Designing a minibinder against an Actinomycetota MoaD/ThiS family protein

How does a small helical protein hold on to a surface that is partly greasy, partly charged and partly bare backbone? Hydrophobic side chains gain from being covered, but polar groups need new partners when they give up water. That was the problem posed by our target, a MoaD/ThiS family protein from Actinomycetota.

The target sequence, possibly one domain of the protein: MPVVILRAPLKDLAGGNRELRLGGADVRAVIRSLESSWPKTIGWILDDQGRVRQHVNVFLNGERVREDAKVGADDTIHVLASITGGA

The starting binder, 90 residues long: SEELLEKIRRLLEEIRRLLEEKYRKARARGAKKGKEVSPAIFNNFFSNFEYLASRYREARRKKASENALKKLYQQAKDLYDDVADLDEPQ

Here is the predicted structure of the unmutated complex.
Amino acid sequence: MPVVILRAPLKDLAGGNRELRLGGADVRAVIRSLESSWPKTIGWILDDQGRVRQHVNVFLNGERVREDAKVGADDTIHVLASITGGA
Amino acid sequence: SEELLEKIRRLLEEIRRLLEEKYRKARARGAKKGKEVSPAIFNNFFSNFEYLASRYREARRKKASENALKKLYQQAKDLYDDVADLDEPQ
Repeated sequence: MPVVILRAPLKDLAGGNRELRLGGADVRAVIRSLESSWPKTIGWILDDQGRVRQHVNVFLNGERVREDAKVGADDTIHVLASITGGA
Repeated sequence: SEELLEKIRRLLEEIRRLLEEKYRKARARGAKKGKEVSPAIFNNFFSNFEYLASRYREARRKKASENALKKLYQQAKDLYDDVADLDEPQ
């Protein structure tokens, strides 16, 4: 299972876990697995269209990706704030 | 507020120093382990820093409201915590 690395405040919304192993074949599916396990995380990463929010960047093995990027079992996903552009 | 502006300035300076130090250490560690350094992740933090620095300069010039300064200070504290936690070993 890919590893998802979380930081505050998402870490706190996900039971205090820094790292979670979550199933999914792409970034969106992995994030949906997070939301299913930790419903308080809903809306923090994906918008209501299932796209990564303007103020969030997702990195797959250190490379910025969109929600449709394919994910393998040994992959690492970072979810980081992006405060540029602020609107 | 001049005190809050000065707190923001000092915090931004500390964020820059810490981020540069962590980037340097991560590059050295990645090279020793044969793992690629991820400049894109660090650039995310650098971009956040530059945005806050720009907003600080604007807030100082336009004498931003106390509420705007409090929001800016909180954003800077959040960025500091994120940078401090970056690549923390378990």

Every structure and binding outcome here came from computation, and none was measured.

At the start, the binder's second helix lay across target Phe59, Leu80 and Ile83, while its third helix met target Arg7 and Arg18. Each candidate was made from the current lead and compared with it, and only a superior candidate passed its substitutions on.

1. The first candidate combined A26I and D85E, and it was level with the starting design by the score. Binder position 26, in the first helix, made no lasting contact either way. Binder Asp85 had paired with target Arg7 and Arg18, whereas glutamate paired with target Lys11, apparently an even trade.

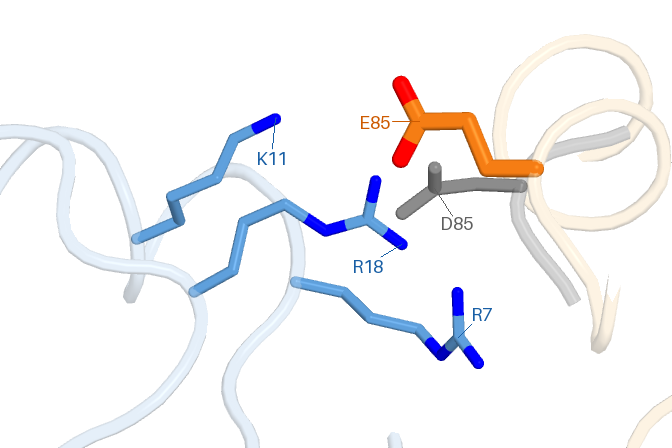
D85E is shown with the old side chain gray, the new one orange, and target Arg7, Lys11 and Arg18 blue. In every panel, a dashed line is a polar contact in that particular model; the text follows the consensus of the predictions, so the two can differ.

2. V37P, in a binder loop, was superior by the score and became the current lead. Neither valine nor proline engaged the target, but nearby binder Lys35 gained a salt bridge to target Glu19 and a backbone hydrogen bond to target His78. Proline restricts the backbone, so it may have settled the loop.

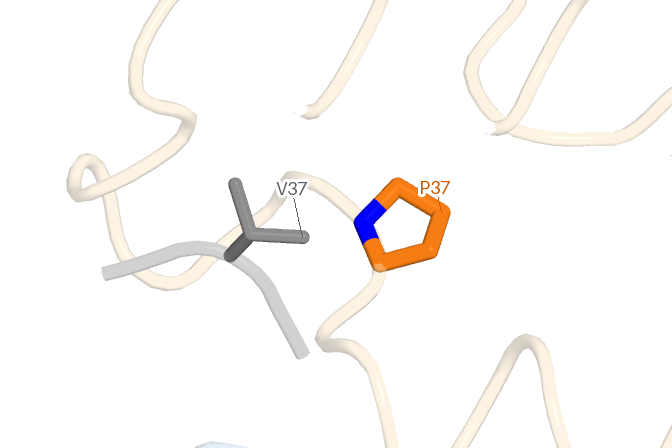
V37P is shown with the old binder laid onto the new pose and no target residue close enough to draw.

3. With D82N, in the third helix, the score was essentially unchanged. Binder Asp82 had formed a salt bridge and a hydrogen bond with target Arg7, while asparagine only grazed target Arg7 and Ala8. That charge seemed dispensable.

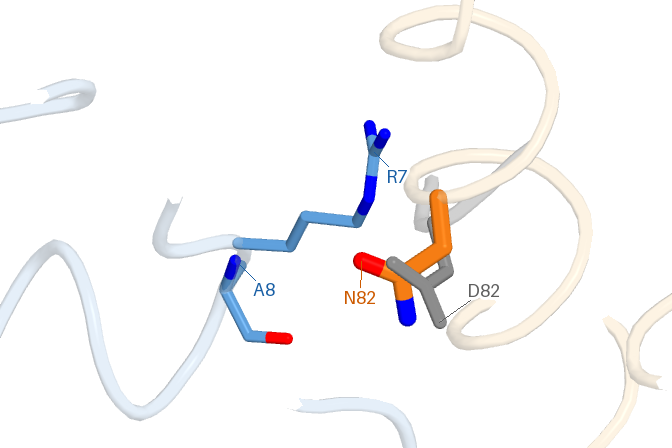
D82N is shown beside target Arg7 and Ala8.

4. A40Y, in the second helix, proved far inferior by the score. Binder Ala40 had rested against target Phe59, and with tyrosine the binder could not be placed reliably. There was probably too little room for a large ring.

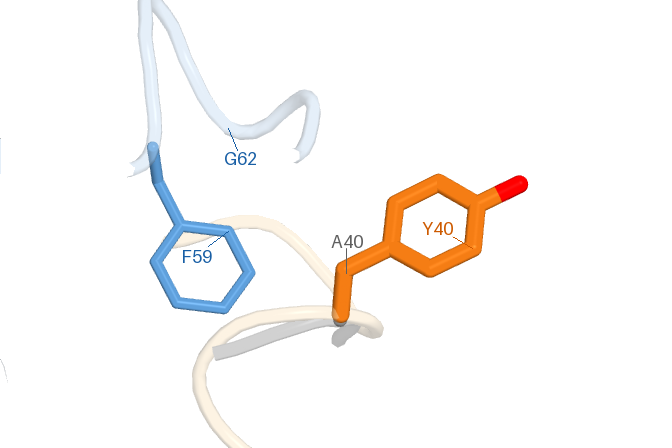
A40Y is shown beside target Phe59 and Gly62.

5. Pairing A31F in the loop with D81E in the third helix gave a superior candidate by the score, and both were kept. Neither position touched the target consistently, before or after, and salt bridges to target Arg7 and Arg18 were lost elsewhere. The contacts did not explain this gain.

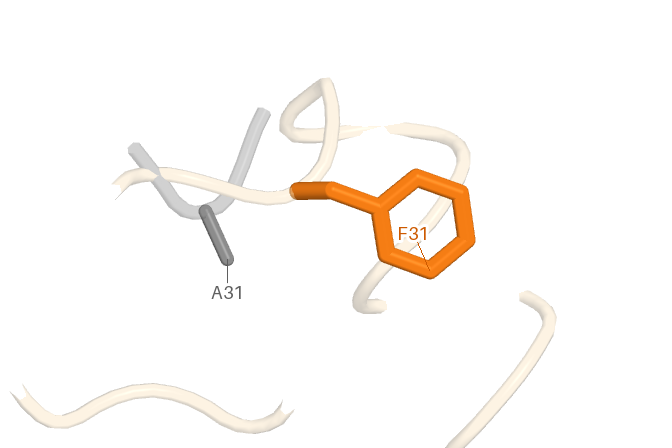
A31F is shown with no target residue close enough to draw.

6. N48I with D85Q was far inferior by the score. Binder Asn48 had hydrogen-bonded to the backbone of target Ala81 and Ile83, and binder Asp85 had by now paired with target Lys11. No dependable complex emerged. Isoleucine's inability to replace those hydrogen bonds was a plausible cause, though the lost charge could have contributed.

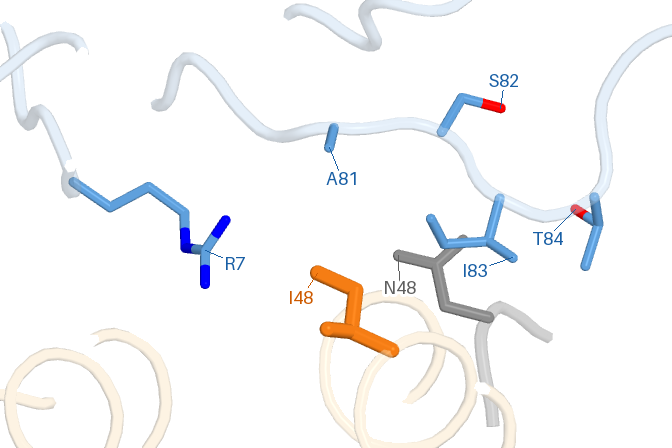
N48I is shown with target Arg7 and Ala81 through Thr84.

7. Next came F45W and N48V, also far inferior by the score. Binder Phe45 had covered target Leu80, and the new binding arrangement was uncertain. Tryptophan may have crowded the interface, or valine may have left the target backbone without the partner it had in binder Asn48.

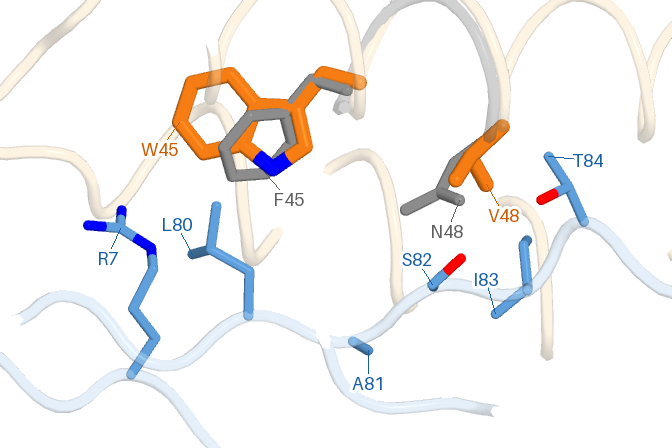
N48V and F45W are laid onto the earlier pose, beside target Arg7 and Leu80 through Thr84.

8. N44Q and Y51Q, both in the second helix, were together far superior by the score and gave us a new lead. Binder Gln44 still hydrogen-bonded to target Asn57 and lay against target Phe59 and Leu80. It now also packed against that asparagine and bonded to target Ser82 in place of the Ala81 backbone. Binder Gln51 kept tyrosine's contacts with target Ile83 and Thr84. The longer amide at position 44 may have fitted better, but neither substitution was tested alone.

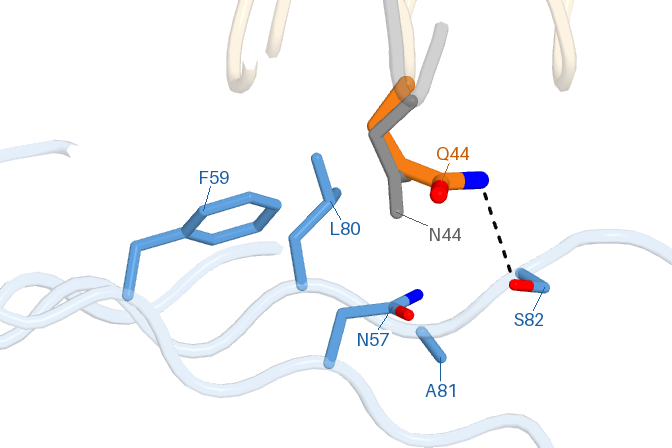
N44Q is shown among target Asn57, Phe59, Leu80, Ala81 and Ser82.

9. By the score, the loop substitutions K32P and K35R were inferior. Binder position 32 stayed out of contact. Binder Arg35, replacing a lysine that was disengaged in this lead, paired with target Glu19 but also approached target Arg21. That repulsion, or contacts lost elsewhere with target Asn57 and Lys11, may have outweighed the new salt bridge.

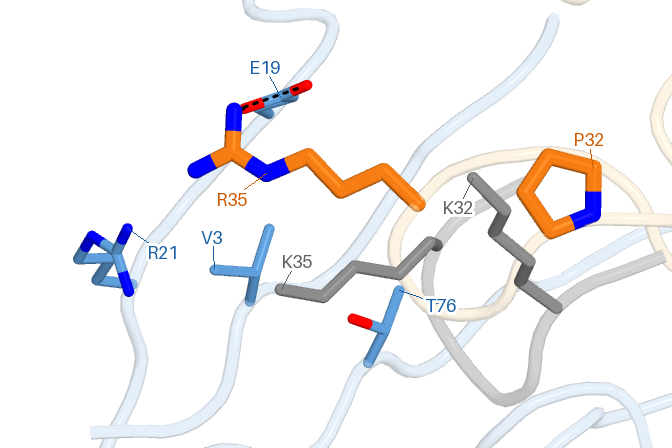
K35R and K32P are shown near target Val3, Glu19, Arg21 and Thr76, with the old binder laid onto the new pose.

10. A candidate carrying R55N, D82N and D85E was superior by the score and took over as the current lead. Binder Arg55 had only brushed the target's tail, whereas asparagine hydrogen-bonded to the backbone of target Thr84. Binder Asn82 kept a hydrogen bond to the target Ala8 backbone but gave up a salt bridge to target Lys11. Binder Glu85 stayed paired with that lysine, though no longer with target Arg18. The earlier ties involving D82N and D85E pointed toward R55N, but they came from different leads and could not settle the credit.

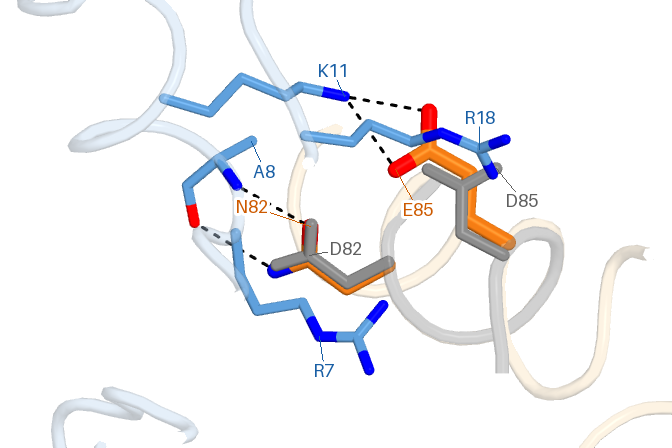
D82N and D85E are shown with target Arg7, Ala8, Lys11 and Arg18.

11. A40G with Q90E came out inferior by the score. Glycine lost most of alanine's contact with target Phe59, and the binder's last residue no longer rested on target Glu19. Either the missing methyl group or repulsion between the glutamates could have been responsible.

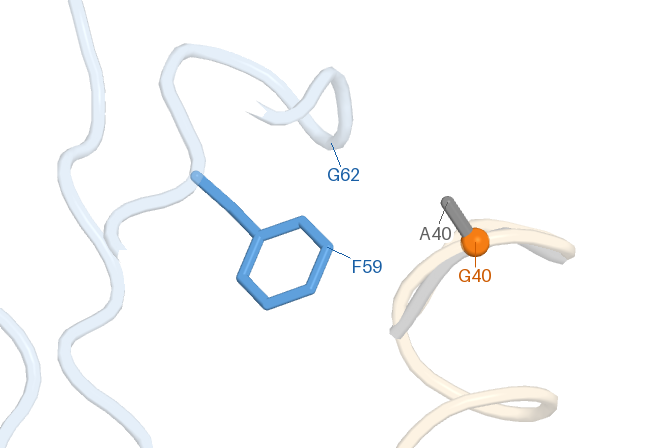
A40G is shown beside target Phe59 and Gly62.

12. A40P with F45I tied the current lead by the score. Binder Pro40 still sat against target Phe59, while binder Ile45 scarcely reached target Leu80, which phenylalanine had covered. A compact side chain seemed sufficient at position 40, and the ring at 45 appeared replaceable in this pairing.

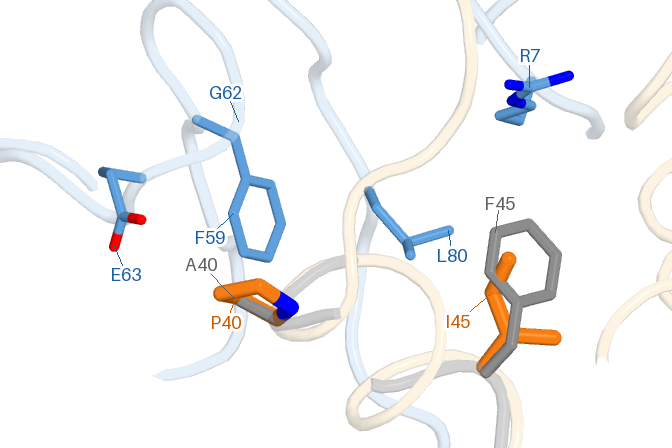
A40P and F45I are shown with target Arg7, Phe59, Gly62, Glu63 and Leu80.

13. Combining Q51D and L86Y produced an inferior candidate by the score. Binder Asp51 kept target Ile83 but lost Thr84 and Gly85, and binder Asn55 lost its hydrogen bond. Binder Tyr86 reached target His78, where leucine had merely skimmed target Arg7. The looser hold on the target's tail probably cost more than the new contacts returned.

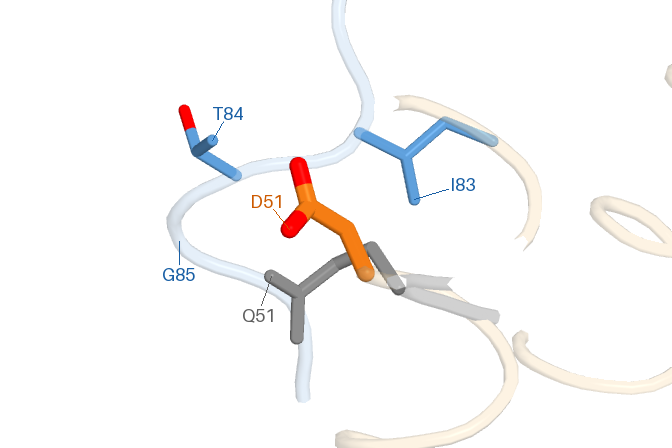
Q51D is shown beside target Ile83, Thr84 and Gly85.

14. G34L, D78E and E81I together were inferior by the score. Binder Leu34 found no lasting partner, and binder Glu78 added target Pro9 to its Ala8 contact. In the current lead, binder Glu81 formed a salt bridge with target Lys11, and its removal by isoleucine was one possible cause.

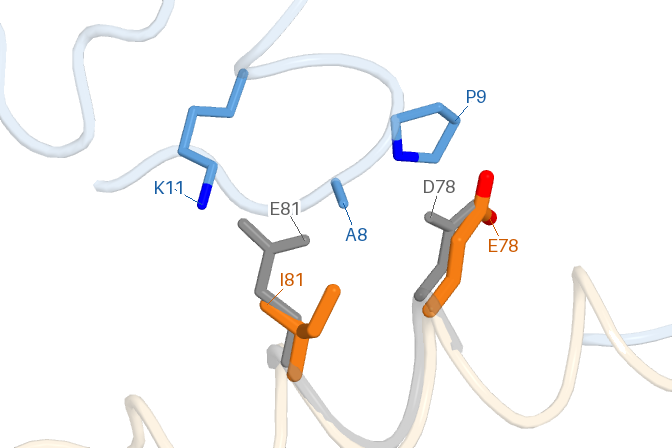
D78E and E81I are shown with target Ala8, Pro9 and Lys11.

15. When E81I was joined by N82E, the candidate was far inferior by the score. The same salt bridge disappeared, and binder Glu82 touched target Arg7 but lost asparagine's packing and hydrogen bond at target Ala8. Aspartate and asparagine had both been able to make that bond, so glutamate was perhaps too long.

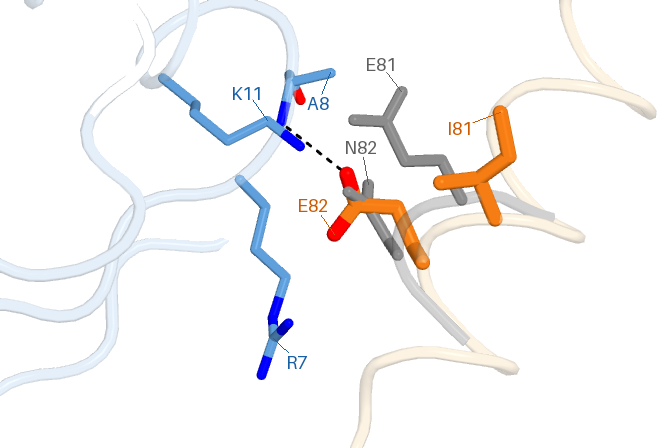
N82E and E81I are shown with target Arg7, Ala8 and Lys11.

16. Q90L made no real difference by the score. Leucine leaned on target Glu19 as glutamine had, suggesting that this end of the binder did not need an amide.

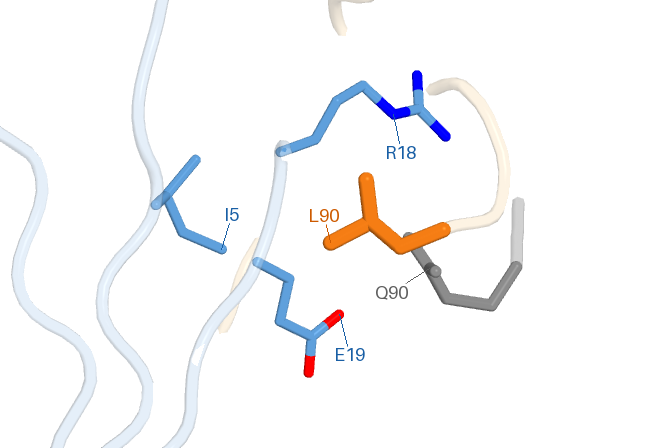
Q90L is shown near target Ile5, Arg18 and Glu19.

17. Q44Y, N48F and D78I made a candidate that was far inferior by the score. Binder Gln44 had hydrogen-bonded to target Asn57, Arg64 and Ser82, binder Asn48 had held the tail's backbone, and binder Asp78 had touched target Ala8. No trustworthy placement remained. Bulky rings probably disrupted the polar network, although the individual effects could not be separated.

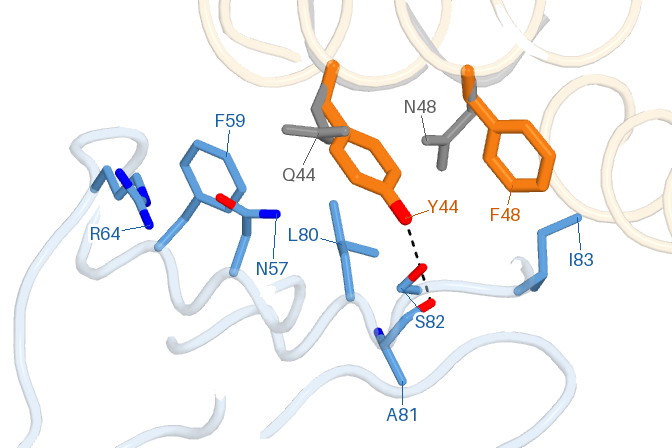
Q44Y and N48F are shown with target Asn57, Phe59, Arg64 and Leu80 through Ile83.

The best design overall was candidate 10, carrying A31F, V37P, N44Q, Y51Q, R55N, D81E, D82N and D85E. It was far superior to the start by the score, and its interface was predicted with confidence.

Its sequence: SEELLEKIRRLLEEIRRLLEEKYRKARARGFKKGKEPSPAIFNQFFSNFEQLASNYREARRKKASENALKKLYQQAKDLYENVAELDEPQ

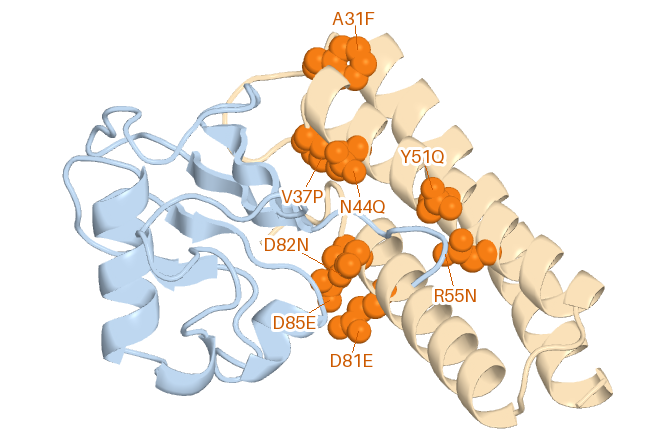
The final complex is shown with the target pale blue, the binder pale orange, and side chains that differ from the start as orange spheres.

So what did this target want? The predictions favored a row of amides along the binder's second helix: Gln44 at target Asn57 and Ser82, then Asn48, Gln51 and Asn55 along the target's tail. Beside them, binder Ala40, Ile41, Phe45 and Leu52 gave hydrophobic cover to target Phe59, Leu80 and Ile83. They also favored proline at binder position 37, a short polar side chain at 82 facing target Ala8, and acids at 81 and 85 facing target Lys11.

The predictions argued against a large ring at binder position 40. With less certainty, because these substitutions came in combinations, they also disfavored glycine at 40, aspartate at 51, isoleucine at 81 and glutamate at 82. The most consistent warning concerned binder Asn48, since every candidate that put a hydrophobic side chain in its place was far inferior by the score.